Changing a nanobody against a DUF2190 family protein

Target, a bacterial DUF2190 family protein: MGRQIGEQLAGRSILRLPVAKGTKLVDGDIVALNAEGYAVQASKAADLVAAGAAQEHADNTAGENGDCYVRVQRGVFVLKNEGDIKETDLLKPCYFAGPDSVTLTADGSSVAGKVFAVEGDVVAVDMF

Starting nanobody, numbered sequentially rather than by an antibody scheme: EVQLVESGGGLVQAGGSLRLSCVASGITIDDNILAWYRQPPGNERDWVATIAKKLTIYADSVKGRFTVSRDNAKNTLYLQMNSLEPEDTATYYCWDQDDRIWGQGTLVTVSS

Folding the sequences together gives this model.
Amino acid sequence: MGRQIGEQLAGRSILRLPVAKGTKLVDGDIVALNAEGYAVQASKAADLVAAGAAQEHADNTAGENGDCYVRVQRGVFVLKNEGDIKETDLLKPCYFAGPDSVTLTADGSSVAGKVFAVEGDVVAVDMF
Amino acid sequence: EVQLVESGGGLVQAGGSLRLSCVASGITIDDNILAWYRQPPGNERDWVATIAKKLTIYADSVKGRFTVSRDNAKNTLYLQMNSLEPEDTATYYCWDQDDRIWGQGTLVTVSS
Repeated sequence: MGRQIGEQLAGRSILRLPVAKGTKLVDGDIVALNAEGYAVQASKAADLVAAGAAQEHADNTAGENGDCYVRVQRGVFVLKNEGDIKETDLLKPCYFAGPDSVTLTADGSSVAGKVFAVEGDVVAVDMF
Repeated sequence: EVQLVESGGGLVQAGGSLRLSCVASGITIDDNILAWYRQPPGNERDWVATIAKKLTIYADSVKGRFTVSRDNAKNTLYLQMNSLEPEDTATYYCWDQDDRIWGQGTLVTVSS
């Protein structure tokens, strides 16, 4: 029983999120919730809540809010570094600079997660 | 045509090791963000490991047992899997984040 519980806790961070009106998400997109609680592609925008990475294609371009769902994996994901995140910034919050990039600049954006590791032009971002 | 082709899967006893390969064609994988995922039978696809340049990160369930690496000269991504357990039984897929391309998968079965 302990093995099963441990595996579920460690490997079972998948959410089923309702998709926003007019939104298309593809497998691997970084996903956030908008202010109304619907999944959108991550971007430099205020009032987003980072969710993780899409695990499937979900196309709600012709639907209303919540007409379809997307499975999203919580975890640590590698995003592109805008160039301002250094190894000395470990554990600091970082913010979306685009759909697959992050920066330390909070202005006009939302928290993507915490800096987990830095390697030049890429950064591992903790989105647990 | 752009393809990722996994190989090296098979049947292995618990405690054993296996090395998976993912060969890219039609693209180069230099500096791309690459990952391994696995889908256990009847379950959701789970993230396993990611490599970006020298940065490697692992799911907690495989940390210390699995090692992701790449050989740019061979245009190949690897997953070295040690201390295998029955819970590691899955179809393993490679993923190229930059090109948004999945491989076709290779089955790993770990028996008791």

All structures and binding effects here are computed, not measured.

Problem: Does combining A52S, I57F and R100H help or hurt the starting design?

Solution: It is predicted to hurt. Originally, CDR2 residues Ala52 and Ile57 cover the target's hydrophobic Val76, Val78, Phe116, Val122 and Ala124, while CDR3 residue Arg100 forms a salt bridge with target Asp29. The variant has no reliable pose, so its contacts are unknown. Serine's polarity, phenylalanine's bulk or histidine's weak charge could each be responsible. The starting sequence remains the working design.

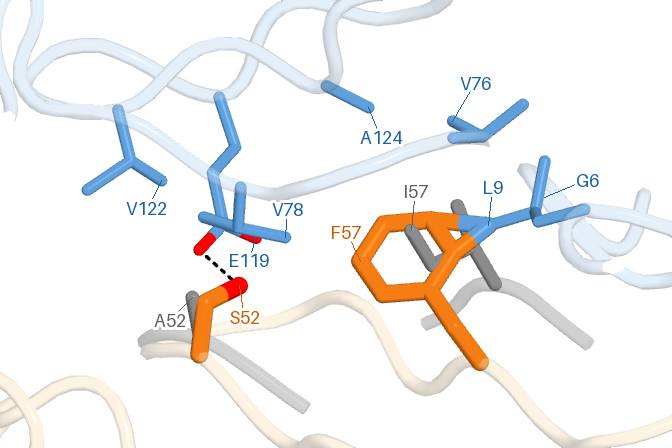
I57F and A52S near target Val76, Val78 and Val122, with old side chains gray, new ones orange and target residues blue. Here and below, any dashes link polar atoms that lie close in one sampled model; the text counts only contacts that most of the models share.

Problem: What verdict would you give A52Y, W95R and R100K?

Solution: Unfavourable; predicted binding goes down, and the model cannot place the variant with confidence. Tyrosine may crowd the spot where the binder's small Ala52 meets target Val122. In CDR3, arginine replaces the broad Trp95 ring that rests on target Asp27, and lysine shortens the reach toward target Asp29.

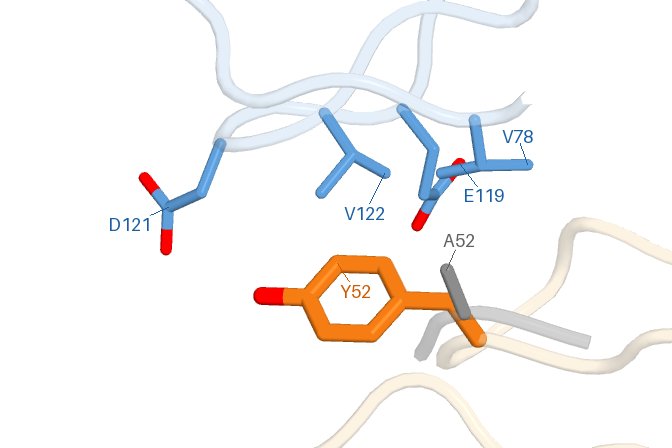
A52Y beside target Val78, Asp121 and Val122.

Problem: What happens to binding if we go with K53R and D98T?

Solution: Predicted binding gets weaker. The binder's Lys53 in CDR2 pairs with target Asp121, and its Asp98 in CDR3 pairs with target Lys80. Arginine keeps its charge whereas threonine has none, making D98T the likelier culprit, though the changes are not separated and no dependable pose emerges.

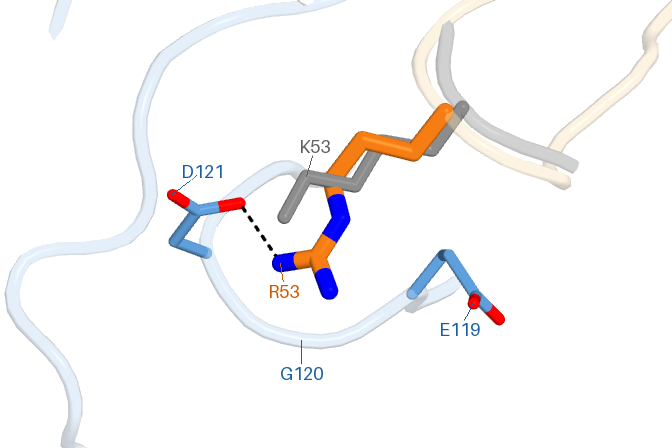
K53R near target Glu119 and Asp121.

Problem: What are I33F, D98Y and R100Q likely to do to binding?

Solution: Diminish it, the model predicts. Ile33 in CDR1 lies against target Val78 and Val122, where a ring may fit poorly. The other changes remove the charges that pair with target Lys80 and Asp29. Where this variant would sit is uncertain.

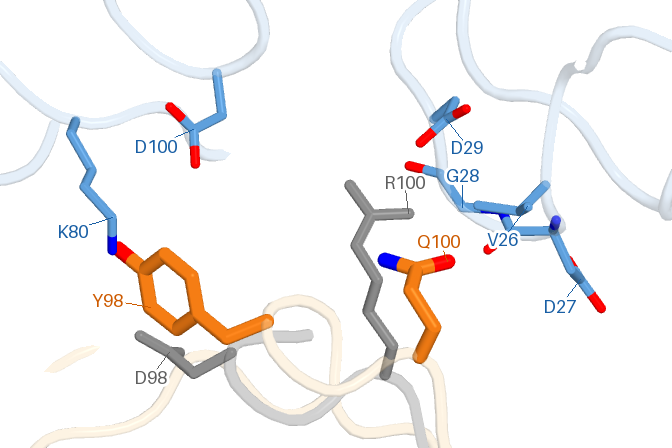
R100Q and D98Y near target Asp29 and Lys80, with the variant laid onto the earlier design's pose.

Problem: Should I expect T50F and Q97V to leave binding intact, or change it?

Solution: Expect a change for the worse, with no trustworthy pose. Thr50 in CDR2 touches target Val78, and Gln97 in CDR3 hydrogen-bonds to that valine's backbone. Phenylalanine may need too much room, and a valine side chain cannot form hydrogen bonds.

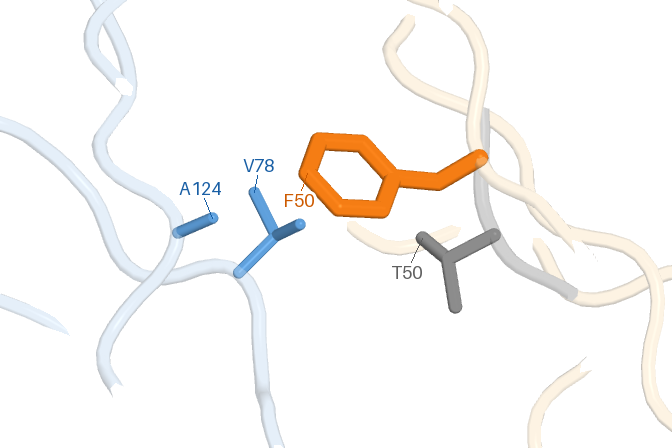
T50F near target Val78 and Ala124.

Problem: Is binding lower or higher after L55K and T56I?

Solution: Much higher, by prediction. In CDR2, Leu55 lies against target Val78, Glu119 and Ala124, whereas Lys55 touches only Glu119. A positive side chain plausibly suits that acidic neighbour, although no salt bridge appears. Position 56 has no lasting target contact as either threonine or isoleucine.

The binder also shifts. Its Ile57 reaches target Glu119, and its Trp102 hydrogen-bonds to the backbone of target Asp27. Against that, binder Ile33 leaves target Val78, binder Asp46 loses its salt bridge to target Arg12, and binder Asp98 approaches the like-charged target Asp100. These mixed effects do not single out a cause. Both changes enter the working design.

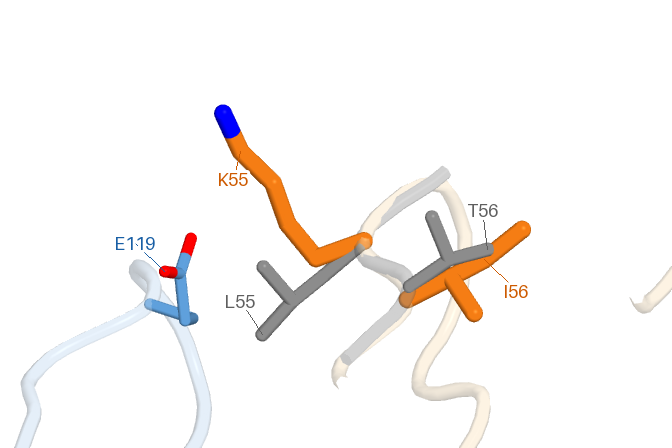
L55K and T56I with target Glu119, the old binder laid onto the new pose.

Problem: Does R100K alone help or hurt?

Solution: It hurts predicted binding. Like Arg100, the binder's lysine touches target Val26 and forms a salt bridge with Asp29. It also reaches target Gly28, and the pose shifts. Since the salt bridge survives, charge alone seems insufficient; arginine's longer, flat-ended side chain may fit better. Arg100 stays.

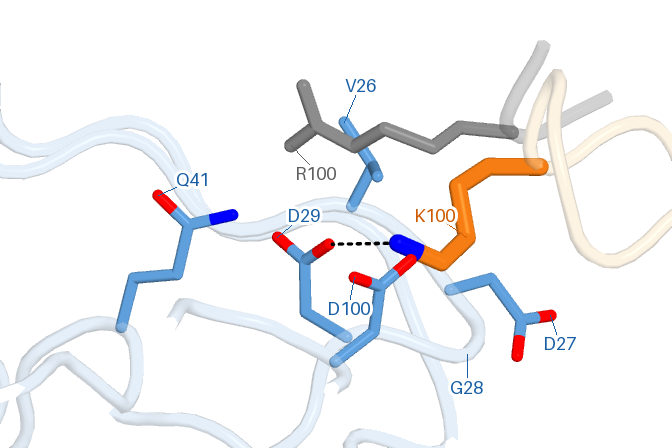
R100K among target Val26, Gly28 and Asp29.

Problem: What verdict would you give D31T?

Solution: Favourable; computed binding goes up. Neither side chain at this CDR1 position keeps contact with the target. In the framework, the backbone of Arg45 gains a hydrogen bond to target Gln73, while Glu44 loses its salt bridge to target Arg71. The benefit seems indirect, perhaps through loop shape or reduced negative charge. D31T joins the working design.

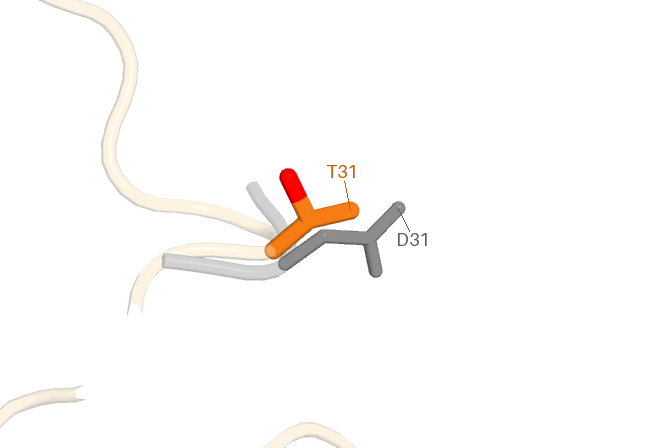
D31T, with no target residue close enough to be drawn.

Problem: What happens if we go with T50Y, K53S and D98T?

Solution: Predicted binding gets much weaker, and the pose is unresolved. The binder gives up the charges behind its salt bridges to target Asp121 and Lys80, and again carries a large ring where Thr50 meets target Val78. Any relief from repulsion by target Asp100 is apparently outweighed.

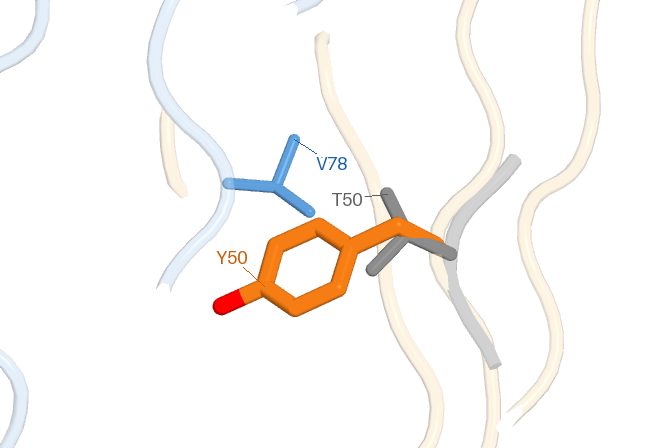
T50Y beside target Val78.

Problem: What are I57M, W95Q and R100S likely to do?

Solution: They are predicted to diminish binding sharply. In the working design, Ile57 touches target Glu119, Trp95 rests on target Gly28, and Arg100 engages target Val26 and Asp29. Methionine stays hydrophobic, but glutamine and serine strip CDR3 of a ring and a charge, which may be the greater cost. There is no reliable pose to check this against.

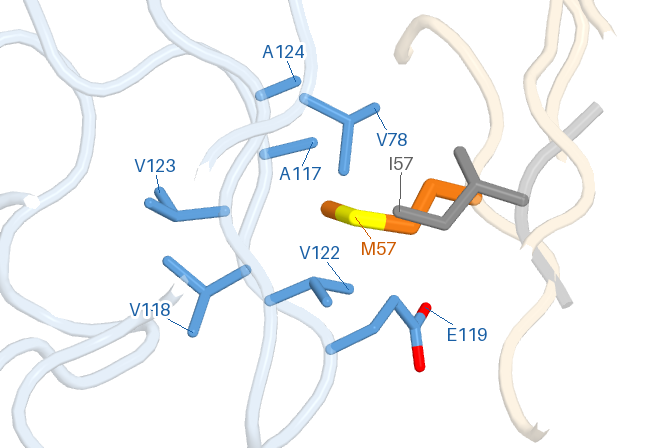
I57M near target Val78, Glu119 and Val122.

Problem: Should I expect K55F, D98S and R100K to leave binding intact?

Solution: No, expect it to be far worse. The binder's Lys55 now only grazes target Glu119, but phenylalanine puts an uncharged ring by that acid. Serine cannot keep the salt bridge to target Lys80, and R100K is already unfavourable alone. The model settles on no convincing placement.

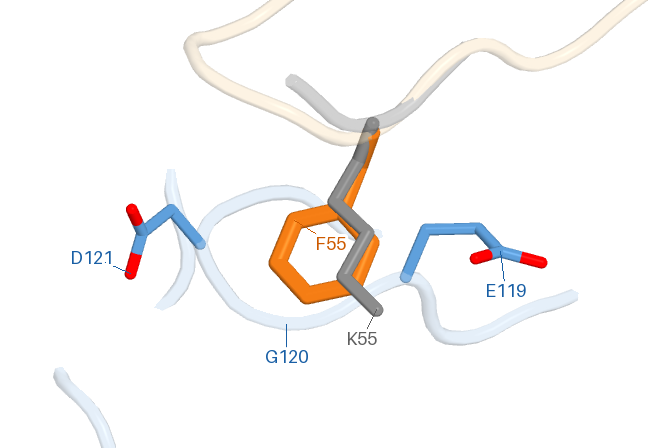
K55F near target Glu119 and Asp121, with the variant laid onto the earlier design's pose.

Problem: Is binding lower or higher after A52Y, D98W and R100Y?

Solution: Far lower in the prediction, with the pose left in doubt. Bulky aromatics replace the binder's small contact with target Val122 and its charged partners for target Lys80 and Asp29. Crowding and lost charge pairing are both plausible causes.

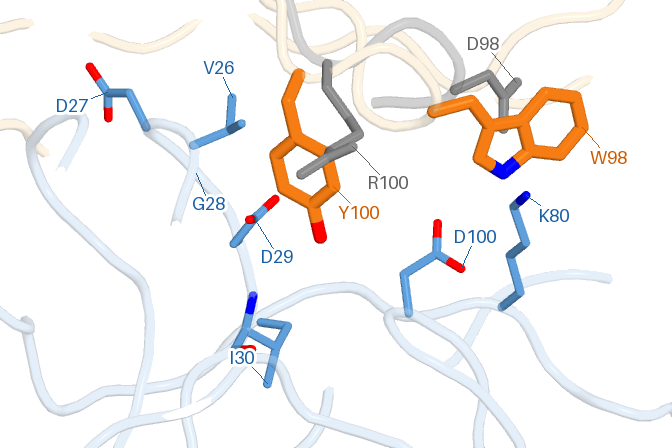
D98W and R100Y near target Asp29, Lys80 and Asp100, with the variant laid onto the earlier design's pose.

Problem: Does combining K53G, I57L and R100K help or hurt?

Solution: It is computed to hurt badly. Glycine removes the side chain that pairs with target Asp121 and may loosen CDR2. Leucine alters the branching next to target Glu119, and R100K probably adds its own penalty. The variant's contacts cannot be established.

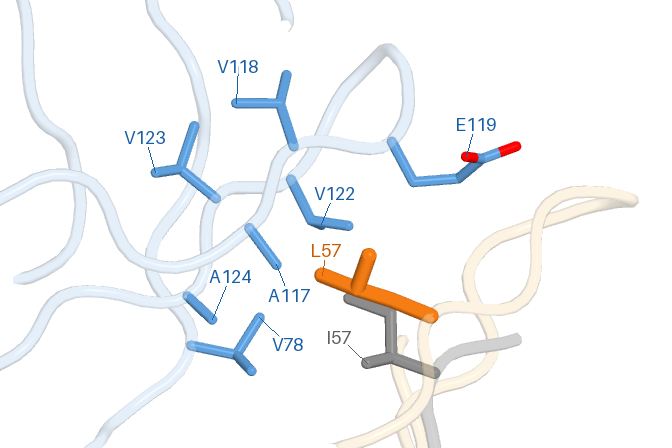
I57L near target Val78, Glu119 and Val122.

Problem: What verdict would you give N32H?

Solution: Neutral; predicted binding is about flat. Neither asparagine nor histidine at this CDR1 position engages the target steadily, which may explain the tolerance. Binder Lys55 settles against target Glu119 without clear benefit, and the working design keeps Asn32.

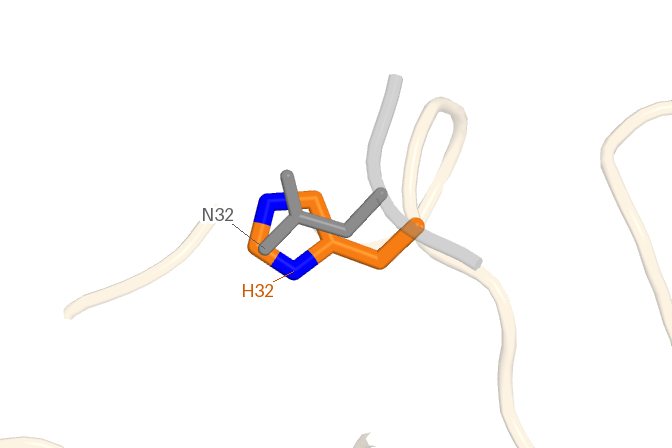
N32H, with no target residue near enough to show.

Problem: What happens if we go with K55I, I57L and R100K?

Solution: Modelled binding gets much weaker. The pose shifts, and the binder's Ile55 spreads over target Ala117, Val118, Glu119 and Val122, which is more than Lys55 touches. Leu57 moves from target Glu119 to Val76 and Phe116, while Lys100 keeps the salt bridge to target Asp29 but loses Val26.

Binder Ile33 trades target Lys80 for Val78, and Glu44 regains its salt bridge to target Arg71. However, the binder's Trp47 leaves target Val78, and its Arg45 loses the bond to target Gln73. Extra hydrophobic contact evidently need not help when the rest of the interface moves.

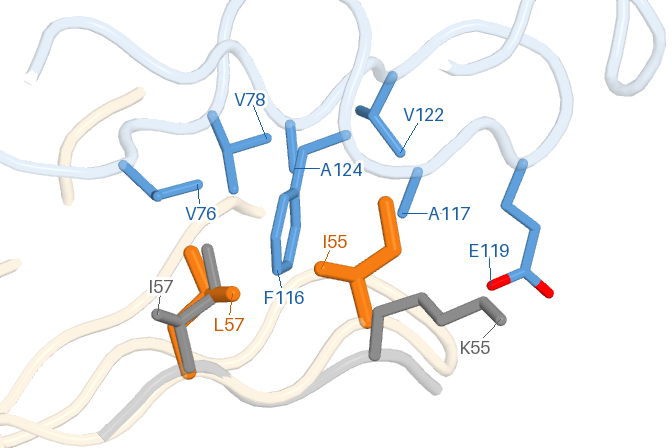
K55I and I57L near target Val76, Phe116, Glu119 and Val122, with the old binder laid onto the new pose.

Problem: What are I33Y, K55R and R100Y likely to do?

Solution: Greatly diminish predicted binding, leaving no credible pose. The binder's Ile33 now lies against target Lys80, where tyrosine may be too large. Arginine at 55 preserves the charge near target Glu119, but tyrosine at 100 cannot form the salt bridge to target Asp29.

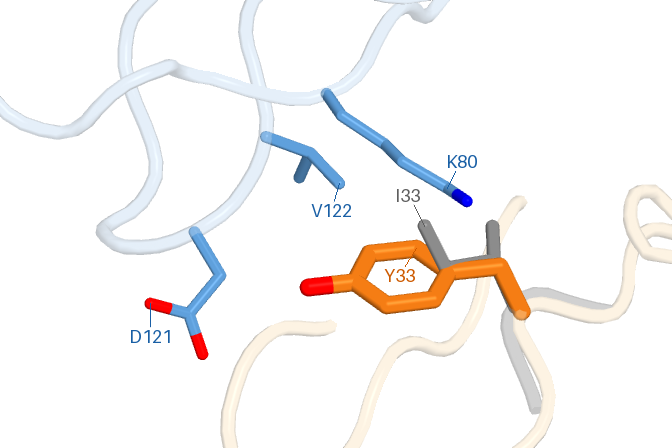
I33Y near target Lys80 and Val122, with the variant laid onto the earlier design's pose.

Problem: Should I expect N32H, K54D and I57M to leave binding intact, or change it?

Solution: Expect a change for the better. Where the binder's Ile57 touches only target Glu119, Met57 extends across Val78, Ala117, Val118, Glu119, Val122 and Ala124. Its flexible, unbranched chain seems suited to these largely hydrophobic strands. Binder Glu44 also recovers its salt bridge to target Arg71, and Lys55 rests on target Glu119.

Positions 32 and 54, in CDR1 and CDR2, have no persistent target contact before or after. N32H is neutral alone, so I57M is a plausible contributor, but its effect cannot be separated from that of K54D. Its earlier loss alongside W95Q and R100S may reflect those companions. All three changes enter the working design.

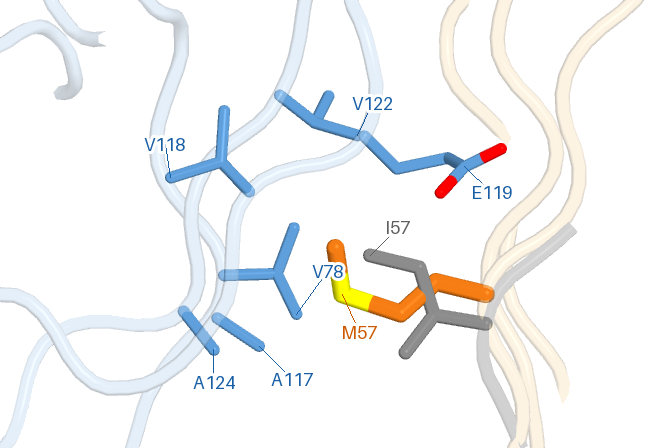
I57M against target Val78, Ala117, Val118, Glu119, Val122 and Ala124.

The best design overall carries D31T, N32H, K54D, L55K, T56I and I57M. It has a confidently modelled interface and is predicted to bind far better than the start.

Its sequence: EVQLVESGGGLVQAGGSLRLSCVASGITIDTHILAWYRQPPGNERDWVATIAKDKIMYADSVKGRFTVSRDNAKNTLYLQMNSLEPEDTATYYCWDQDDRIWGQGTLVTVSS

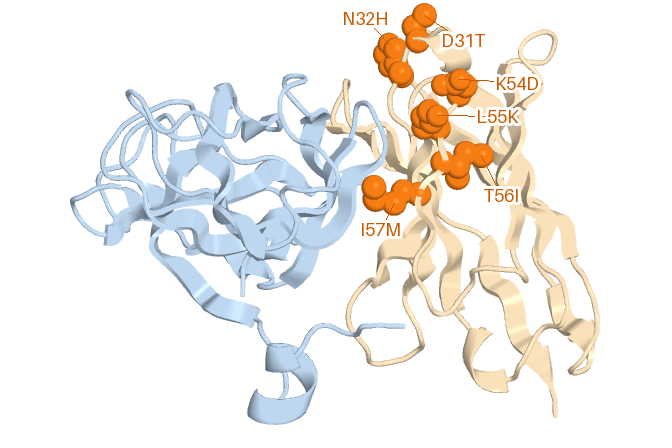
The whole final complex, with the target pale blue, the binder pale orange and side chains that differ from the start as orange spheres.

The predictions favour a binder that covers the target's strands around Val78, Val122 and Ala124 with flexible Met57, compact Ile33, Thr50 and Ala52, and framework Trp47. Beside target Glu119 they favour Lys55, introduced together with Ile56. Away from direct contact, they prefer threonine to aspartate at binder position 31.

Around that patch, they favour matched charges: binder Lys53 with target Asp121, Asp98 with target Lys80, Arg100 with target Asp29, Arg45 with target Asp27 and Glu44 with target Arg71. The binder's Trp95 and Trp102 lie over target Gly28 and Asp27, and its polar Gln97 hydrogen-bonds to target Asp100.

The clearest thing to avoid is replacing binder Arg100, where even lysine lowers predicted binding. The predictions also disfavour new aromatic rings at binder positions 33, 50 and 52 and loss of charge at 53 or 98, although those warnings rest on variants with several changes at once.